# Side-chain replacements in a minibinder against a Streptomyces ferredoxin

The target was a ferredoxin from Streptomyces.

Target sequence: MTNGTVAAPTPAAPAALPGLTAAVREVLRLPTRDTVTDSQARGADCVWCGRGALNAETAVDLGEQHDETGTGWFPRACLKCAADRAHKGLFAHTPACEQCVDEAVLCPVGRALYRLVREGRRA

Starting binder sequence: NKSLKEELEELEREAEEKLEEIEKKLKKMKKFPELREDYKKIKRMYKEIKKLGEEERVKEIRKMKRLITLMQEIMDAYTGKN

This is the structural model for those sequences.
């Protein structure tokens, strides 16, 4: 750690949701590669509902995943499915997370999930 | 400085008031059955909390109150209200 502290992150690329971590993806419960179509795996269709023609500005990029063999795949979701999954995840996460109970503004998992809910419910 | 018992009574009163507000709002939001299910989950949680001793009840009611606040925020997102 000889570099200086990274004080401010560069804005995330449009392909990745800010604050999306392994913990957030675990709460969302992404499907495994073998349960989705090739179109879902390449990000053309919603990974949960299969809706096609995802809009690049409104689709939620769930980040590159790897299957059992190490082959990458690139799930995306429509705003509605992401919000639905985040809503359920928030209800499970919030009471089990001391950070969310004590100082919710400081919980990165809760904040990322709530943002997904707000974005999807506005549409 | 409040005693544990006084703190518990205040937390319970606040939680019950917010639950009543949620229930009234849900009557106007019948299109979204998942919200009614969330409300039922919180009510079951409260019922179980009432079976606990005072110290644990305070701890669990704080968790429930945060969940109640979250539910109010989610309901606002559903309606687009600010």
């Amino acid at each position: 750690m000889t570099n200086g502290t990274v004080a401010a992150p560069t804005p995330a690329a449009p392909a990745a949701l800010p604050g999306l971590t392994a913990a957030v993806r675990e709460v969302l419960r992404l499907p495994t590669r073998d349960t989705v179509t090739d179109s879902q795996a390449r990000g053309a269709d919603c990974v949960w509902c299969g809706r096609g023609a995802l809009n690049a500005e409104t689709a939620v990029d769930l980040g590159e995943q790897h299957d059992e063999t190490g082959t990458g795949w690139f799930p995306r979701a429509c705003l509605k499915c992401a919000a639905d999954r985040a809503h359920k995840g928030l209800f499970a996460h919030t009471p089990a997370c001391e950070q969310c109970v004590d100082e919710a503004v400081l919980c990165p998992v809760g904040r990322a999930l709530y943002r997904l809910v707000r974005e999807g419910r506005r549409a | 400085n409040k005693s544990l018992k006084e703190e518990l009574e205040e937390l319970e009163r606040e939680a019950e008031e917010k639950l009543e507000e949620i229930e009234k709002k849900l009557k106007k939001m019948k299109k979204f059955p998942e919200l009614r299910e969330d409300y039922k989950k919180i009510k079951r949680m409260y019922k179980e909390i009432k079976k606990l001793g005072e110290e644990e009840r305070v701890k669990e009611i704080r968790k429930m109150k945060r969940l109640i606040t979250l539910m109010q925020e989610i309901m606002d997102a559903y309606t687009g209200k600010n």

All structures and binding effects described here, however plausible, were computed rather than measured.

## Round 1: L67Q + M71Q

In the starting design, the first baseline, binder helix 3 placed L67 against target F91, T94 and P95, and M71 against F91. With both replaced by glutamine, the binder was predicted to bind far more weakly. No reliable pose emerged, perhaps because polar amides made poor partners for the phenylalanine and proline rings.

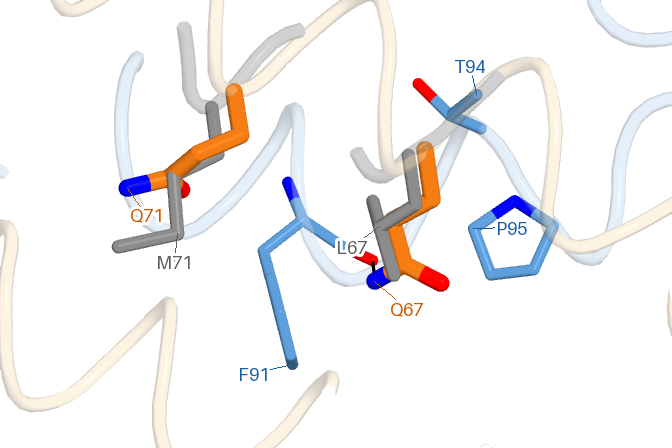
L67Q + M71Q near target F91, T94 and P95, with old side chains gray, new ones orange and target residues blue. In every panel, a dashed line is a polar contact in that particular model; the text goes by what most predictions agree on, which may be fewer bonds.

## Round 2: K41Y + I74V

Binder K41, in helix 2, only grazed target F91, while I74, in helix 3, packed against H87 and F91. The outcome of K41Y + I74V was a steep decline in predicted binding. Tyrosine added no packing, valine reached H87 but not F91, and binder L67 lost target P95. Thinner nonpolar coverage was a plausible cause.

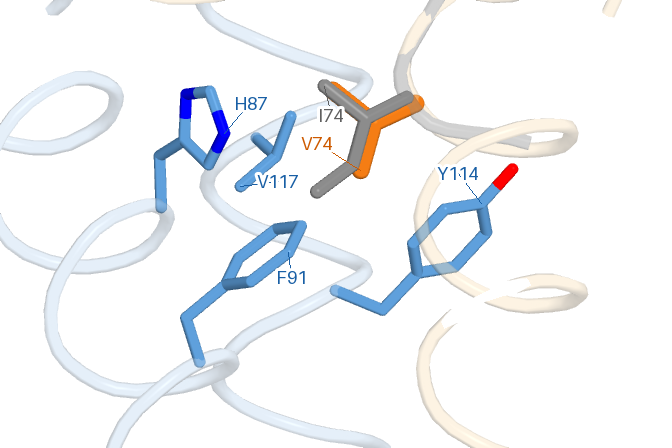
I74V beside target H87, F91, Y114 and V117.

## Round 3: R62M + L70I

In binder helix 3, R62 brushed target V101 and L70 rested on L90. R62M + L70I loosened the modelled hold on the target. Methionine remained peripheral. Isoleucine kept L90 and added T94, but binder L67 lost both T94 and P95, suggesting that branching near the backbone had disturbed the neighboring packing.

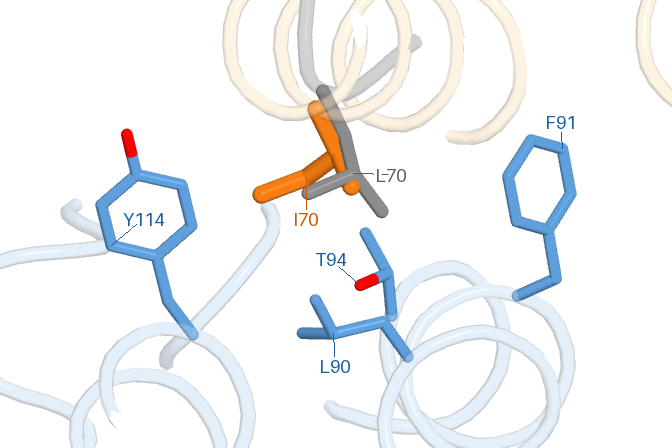
L70I among target L90, F91, T94 and Y114.

## Round 4: D38M + Y78F

Binder D38, in helix 2, hydrogen-bonded to target H87 and packed on F91. Y78, in helix 3, both packed against and hydrogen-bonded to H87 and R121. Together, D38M + Y78F greatly worsened predicted binding and left the binder's placement uncertain. The replacements removed the carboxylate and hydroxyl that had engaged H87, which probably mattered more than any added hydrophobicity.

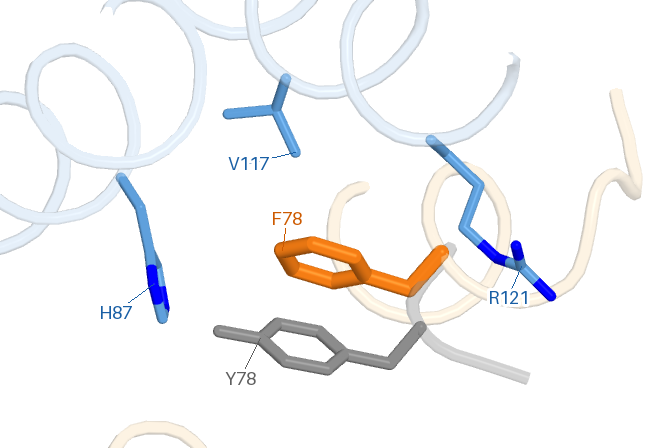
Y78F near target H87, V117 and R121.

## Round 5: L70F + Y78W

These replacements enlarged binder L70, which touched target L90, and Y78, which bonded to H87 and R121. Predicted affinity worsened sharply, and no dependable complex was obtained. The larger rings may have crowded the interface, and tryptophan may have been unable to reproduce the hydrogen bonds of the tyrosine hydroxyl.

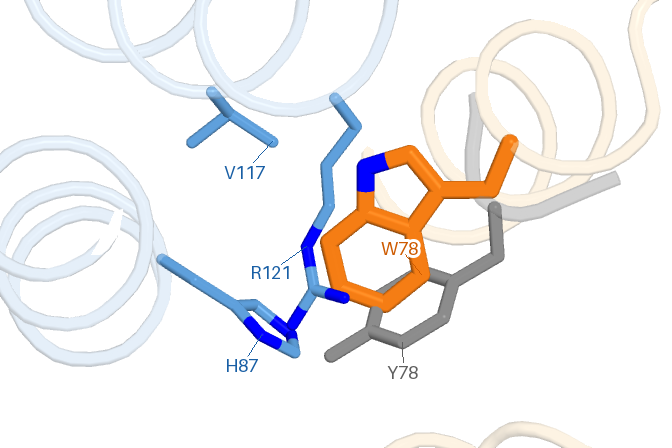
Y78W alongside target H87, V117 and R121.

## Round 6: L35K + L67Y

Binder L35, in helix 2, lay just within reach of target H87, whereas L67 sat against F91, T94 and P95. Predicted binding by the L35K + L67Y variant trailed the baseline by a wide margin. Without a credible pose the cause remained open, although tyrosine may have fitted poorly into the space that leucine filled.

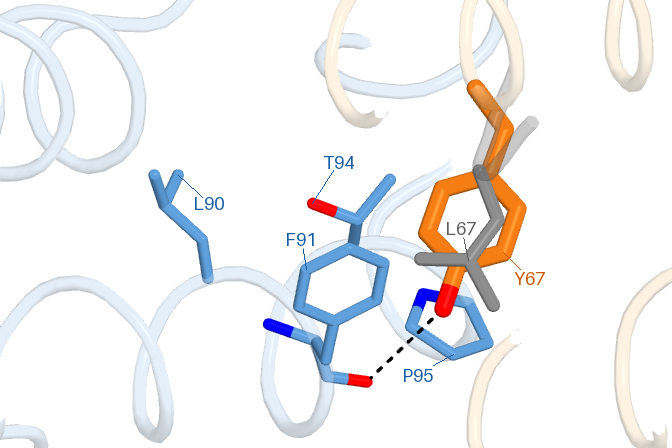
L67Y with target L90, F91, T94 and P95.

## Round 7: K63Y + I74Y

In binder helix 3, K63 lay across target P95 and V101, and I74 across H87 and F91. The binder with tyrosine at both positions was expected to bind much more weakly than the baseline. It could not be placed with confidence; rigid rings may have been too bulky for sites previously occupied by aliphatic chains.

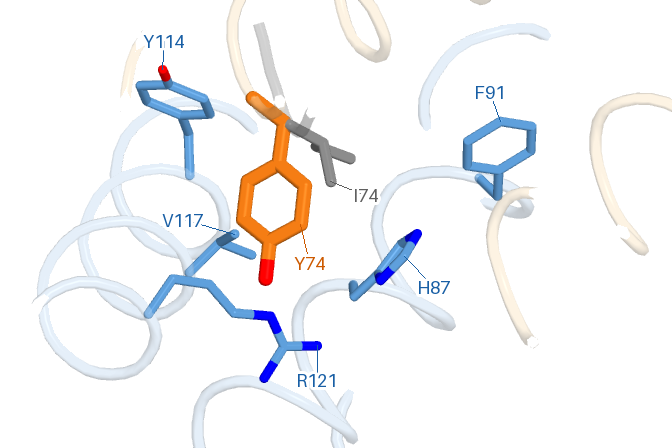
I74Y, laid onto the earlier design's pose, near target H87, F91, Y114, V117 and R121.

## Round 8: L35M + Y78N

Binder L35 made marginal contact with target H87, and Y78 bridged H87 and R121. L35M + Y78N brought a decline in computed binding. Methionine stayed marginal, and asparagine merely skimmed R121, apparently too short to reach H87. Binder E34 gained a salt bridge to target R121, but binder I42 lost its packing on F91.

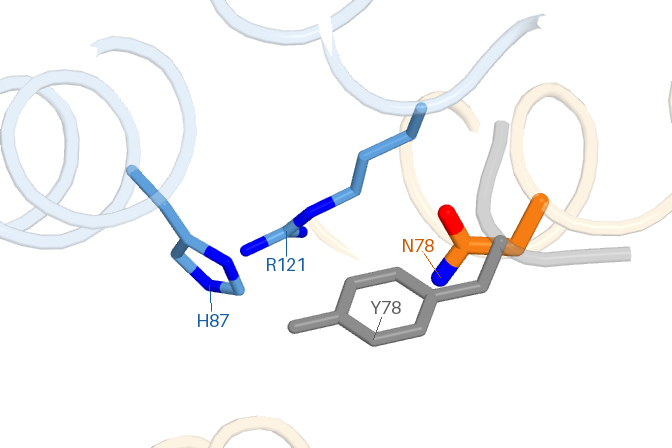
Y78N beside target H87 and R121.

## Round 9: R62K + K63L

Binder R62 lay at the fringe of target V101, and K63 packed on P95 and V101. R62K + K63L made the predicted grip looser. Lysine remained at the fringe, while leucine kept both contacts and added T94. These contacts did not explain the decline, and the starting design remained the baseline.

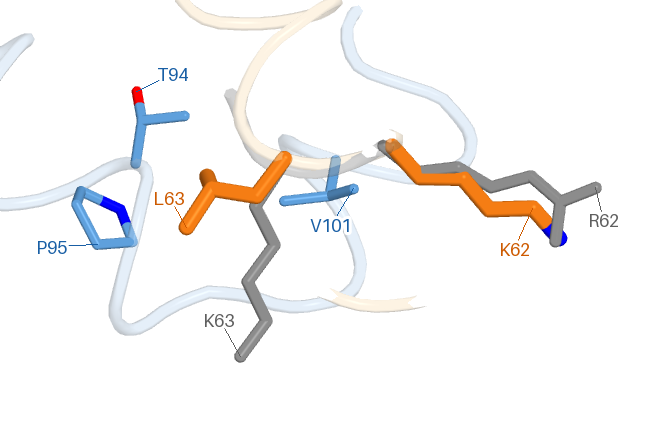
K63L + R62K near target T94, P95 and V101.

## Round 10: E73F + Y78R

Binder E73, in helix 3, packed on target Y114, while Y78 bonded to H87 and R121. E73F + Y78R improved predicted binding and became the baseline.

Phenylalanine packed on target A104 and Y114, with a backbone hydrogen bond to the latter. Arginine kept a hydrogen bond to H87, formed a salt bridge with D84 and packed on A83 and V117. Binder L35 and I74 gained packing, K63, R66 and L67 lost some, and E34 came close to the like-charged target D84. A ring on a largely nonpolar surface and a long cation opposite an acid were both plausible benefits, though neither was tested alone.

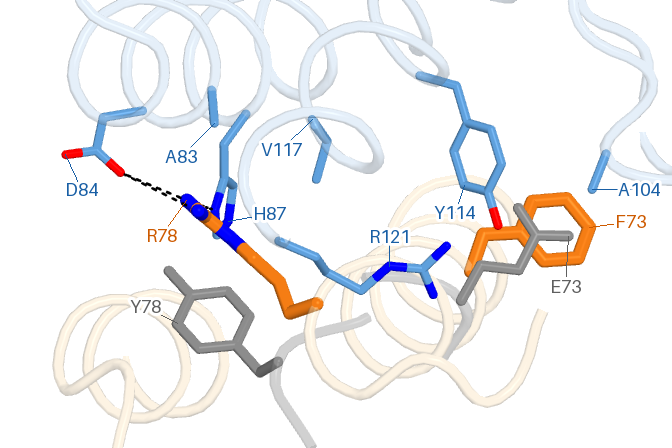
Y78R + E73F among target A83, D84, H87, A104, Y114, V117 and R121.

## Round 11: E34Q + A77V

Binder E34, in helix 2, packed on target H87 near the negative charge of D84. A77, in helix 3, touched Y114 and R118 and bonded through its backbone to R121. With E34Q + A77V, predicted affinity improved, and both replacements were carried into a new baseline.

Glutamine packed on target H87 and K88, and valine on R121. Binder K41 now packed on F91, and R66 gained hydrogen bonds to the backbone of T94 and C97. Binder M71 lost F91, I74 lost L90, and F73 lost its backbone bond. Relief of repulsion from D84 was a likely contribution, but could not be separated from the effect of valine.

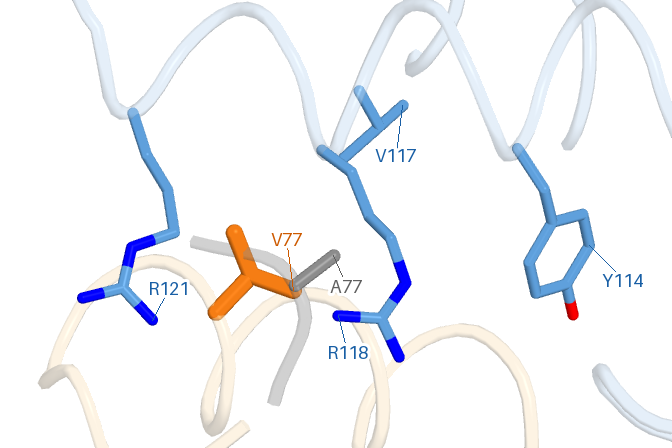
A77V near target Y114, V117, R118 and R121.

## Round 12: Q34S + L67T

Binder Q34 rested on target H87 and K88, and L67 on F91, T94 and P95. Modelled binding by the Q34S + L67T variant fell far short of the baseline. Serine made no lasting contact, and threonine retained only F91; both were probably too short. Binder M71 and I74 picked up target F91 as K41 and I42 lost it.

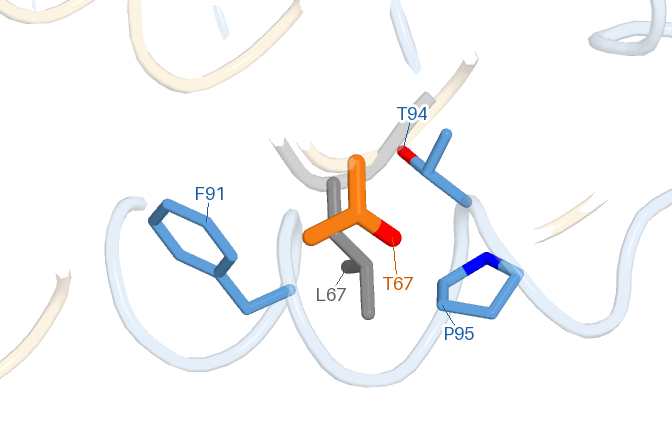
L67T beside target F91, T94 and P95.

## Round 13: K41R + F73M

Binder K41 packed on target F91, and F73 by then spanned E103, Y114, V117 and R118. The K41R + F73M binder was predicted to bind more weakly than the baseline. Arginine traded packing for a hydrogen bond to the F91 backbone, and binder R66 lost its bonds to T94 and P95. Methionine kept only Y114, suggesting that a broad ring covered this surface better.

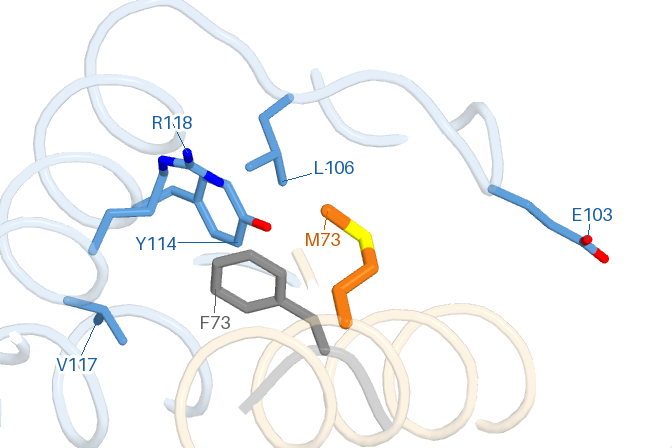
F73M among target E103, L106, Y114, V117 and R118.

## Round 14: Q34N + D38V

Binder Q34 contacted target H87 and K88, while D38 hydrogen-bonded to H87 and touched F91. The result of Q34N + D38V was a large drop in predicted binding, with no trustworthy pose. Asparagine had less reach, and valine, like methionine earlier, could not supply the aspartate's hydrogen bond; either might have been responsible.

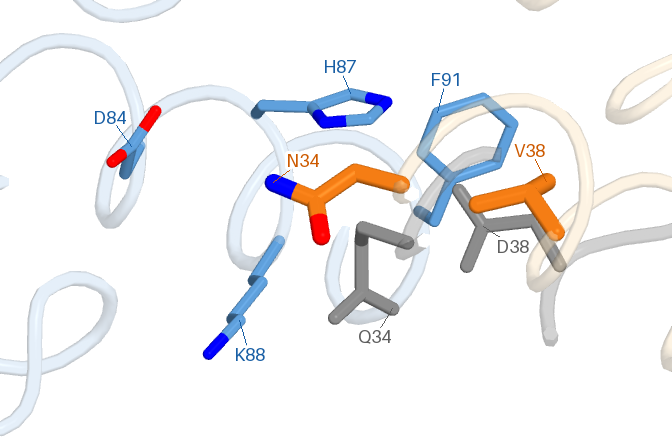
D38V + Q34N near target D84, H87, K88 and F91.

## Round 15: L35W + I74P

Binder L35 and I74 both packed on target H87, from helices 2 and 3 respectively. L35W + I74P left the computed hold much looser and the binding geometry unresolved. Proline, lacking a backbone amide hydrogen, may have distorted helix 3, and tryptophan may have crowded H87.

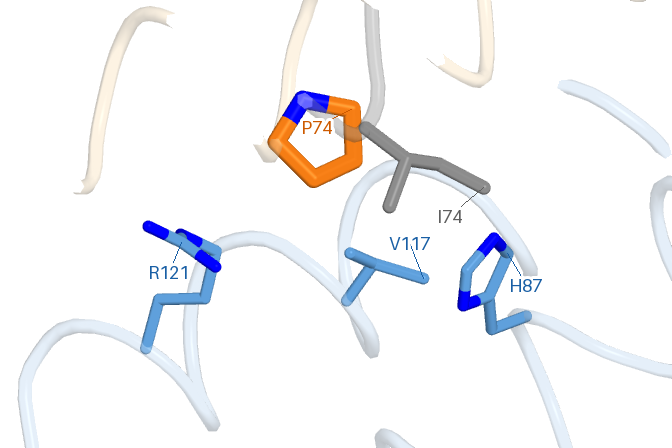
I74P alongside target H87, V117 and R121.

## Round 16: T69H + N82Y

Binder T69, in helix 3, touched target D102. N82, in the terminal loop, hydrogen-bonded to R118 and, through its backbone, to R121. T69H + N82Y substantially worsened predicted binding. Histidine found no steady partner, and tyrosine kept only the backbone bond, suggesting that small polar residues served these edges better than rings.

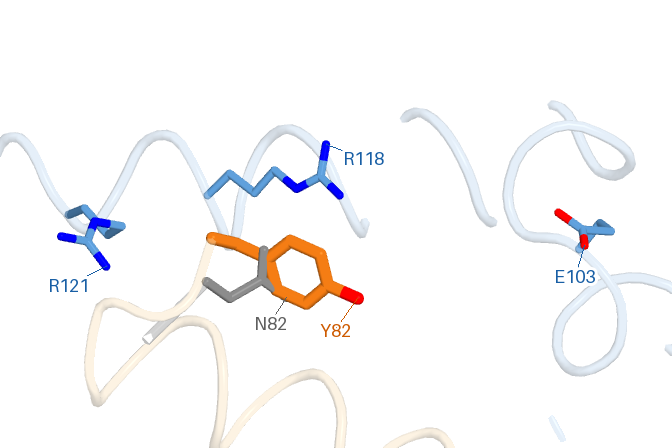
N82Y near target E103, R118 and R121.

## Round 17: K63R + R66N

Binder K63 packed on target P95. R66, also in helix 3, hydrogen-bonded to the backbone of T94, P95 and C97 and packed on V101. With K63R + R66N, predicted affinity worsened greatly.

R63 gained a salt bridge with target E98, a bond to the P95 backbone and packing on V101. N66, however, bonded only to the C100 backbone, and binder T69 and F73 lost D102 and E103 respectively. The new salt bridge apparently could not make up for the network formed by R66.

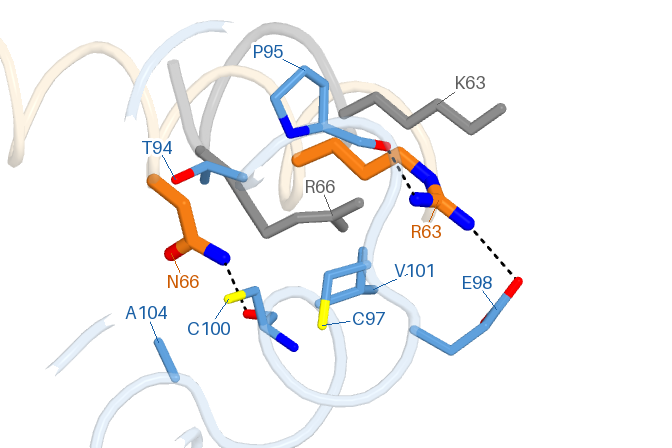
R66N + K63R among target T94, P95, C97, E98, C100, V101 and A104.

## Round 18: K41L + L67S

Binder K41 and L67 shared target F91, with L67 also covering T94 and P95. Predicted binding by the K41L + L67S variant lagged far behind the baseline, and no convincing pose was found. Serine presumably left this patch underfilled, although a contribution from K41L could not be excluded.

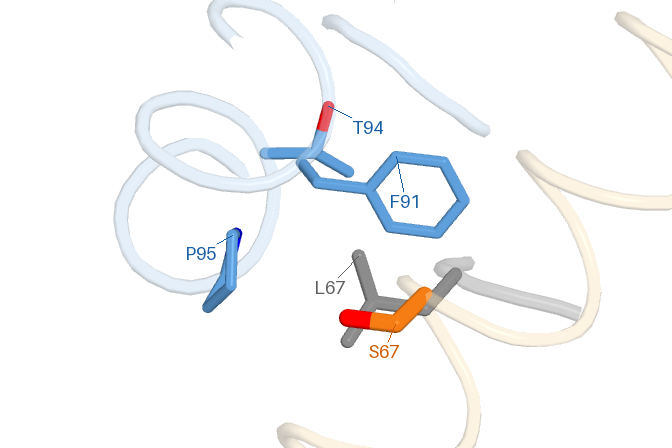
L67S beside target F91, T94 and P95.

## The final design

The best design came from round 11 and carried E34Q + E73F + A77V + Y78R. It had a confidently modelled interface and was predicted to bind far better than the starting design.

Final binder sequence: NKSLKEELEELEREAEEKLEEIEKKLKKMKKFPQLREDYKKIKRMYKEIKKLGEEERVKEIRKMKRLITLMQFIMDVRTGKN

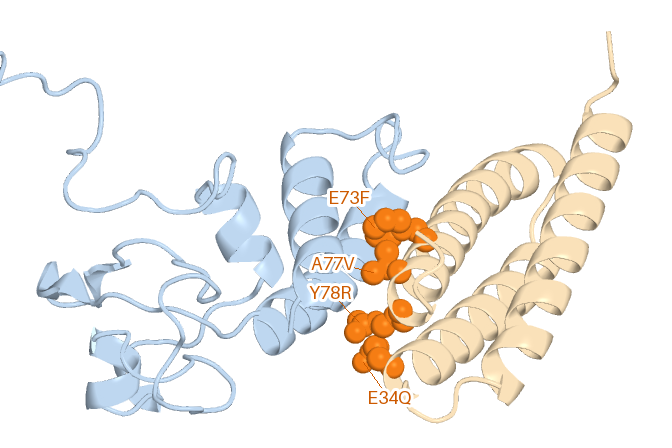
The final complex, with the target pale blue, the binder pale orange and side chains that differ from the start as orange spheres.

## What the target favored

Because replacements came in pairs, each positional preference remained an inference. The predictions favored aliphatic packing around target L90, F91, T94 and P95, supplied by binder I42, L67, L70 and the chain of K41, with K63 at the P95 edge. Every variant replacing L67 or I74 fared much worse.

Around target H87, the predictions favored hydrogen bonds from binder D38 and R78, with packing from L35 and I74. Target D84 appeared to suit a long cation at binder position 78 and a neutral glutamine at 34. Binder F73 provided a broad ring against target Y114 and V117, and V77 a compact contact with R121. Binder R66 reached the target backbone at T94, P95 and C97, while the small polar T69 and N82 met target D102 and R118.

The predictions argued against shortened side chains at binder positions 34, 66 and 67, nonpolar residues at 38, rings at 67, 69, 70, 74 or 82, and proline within helix 3.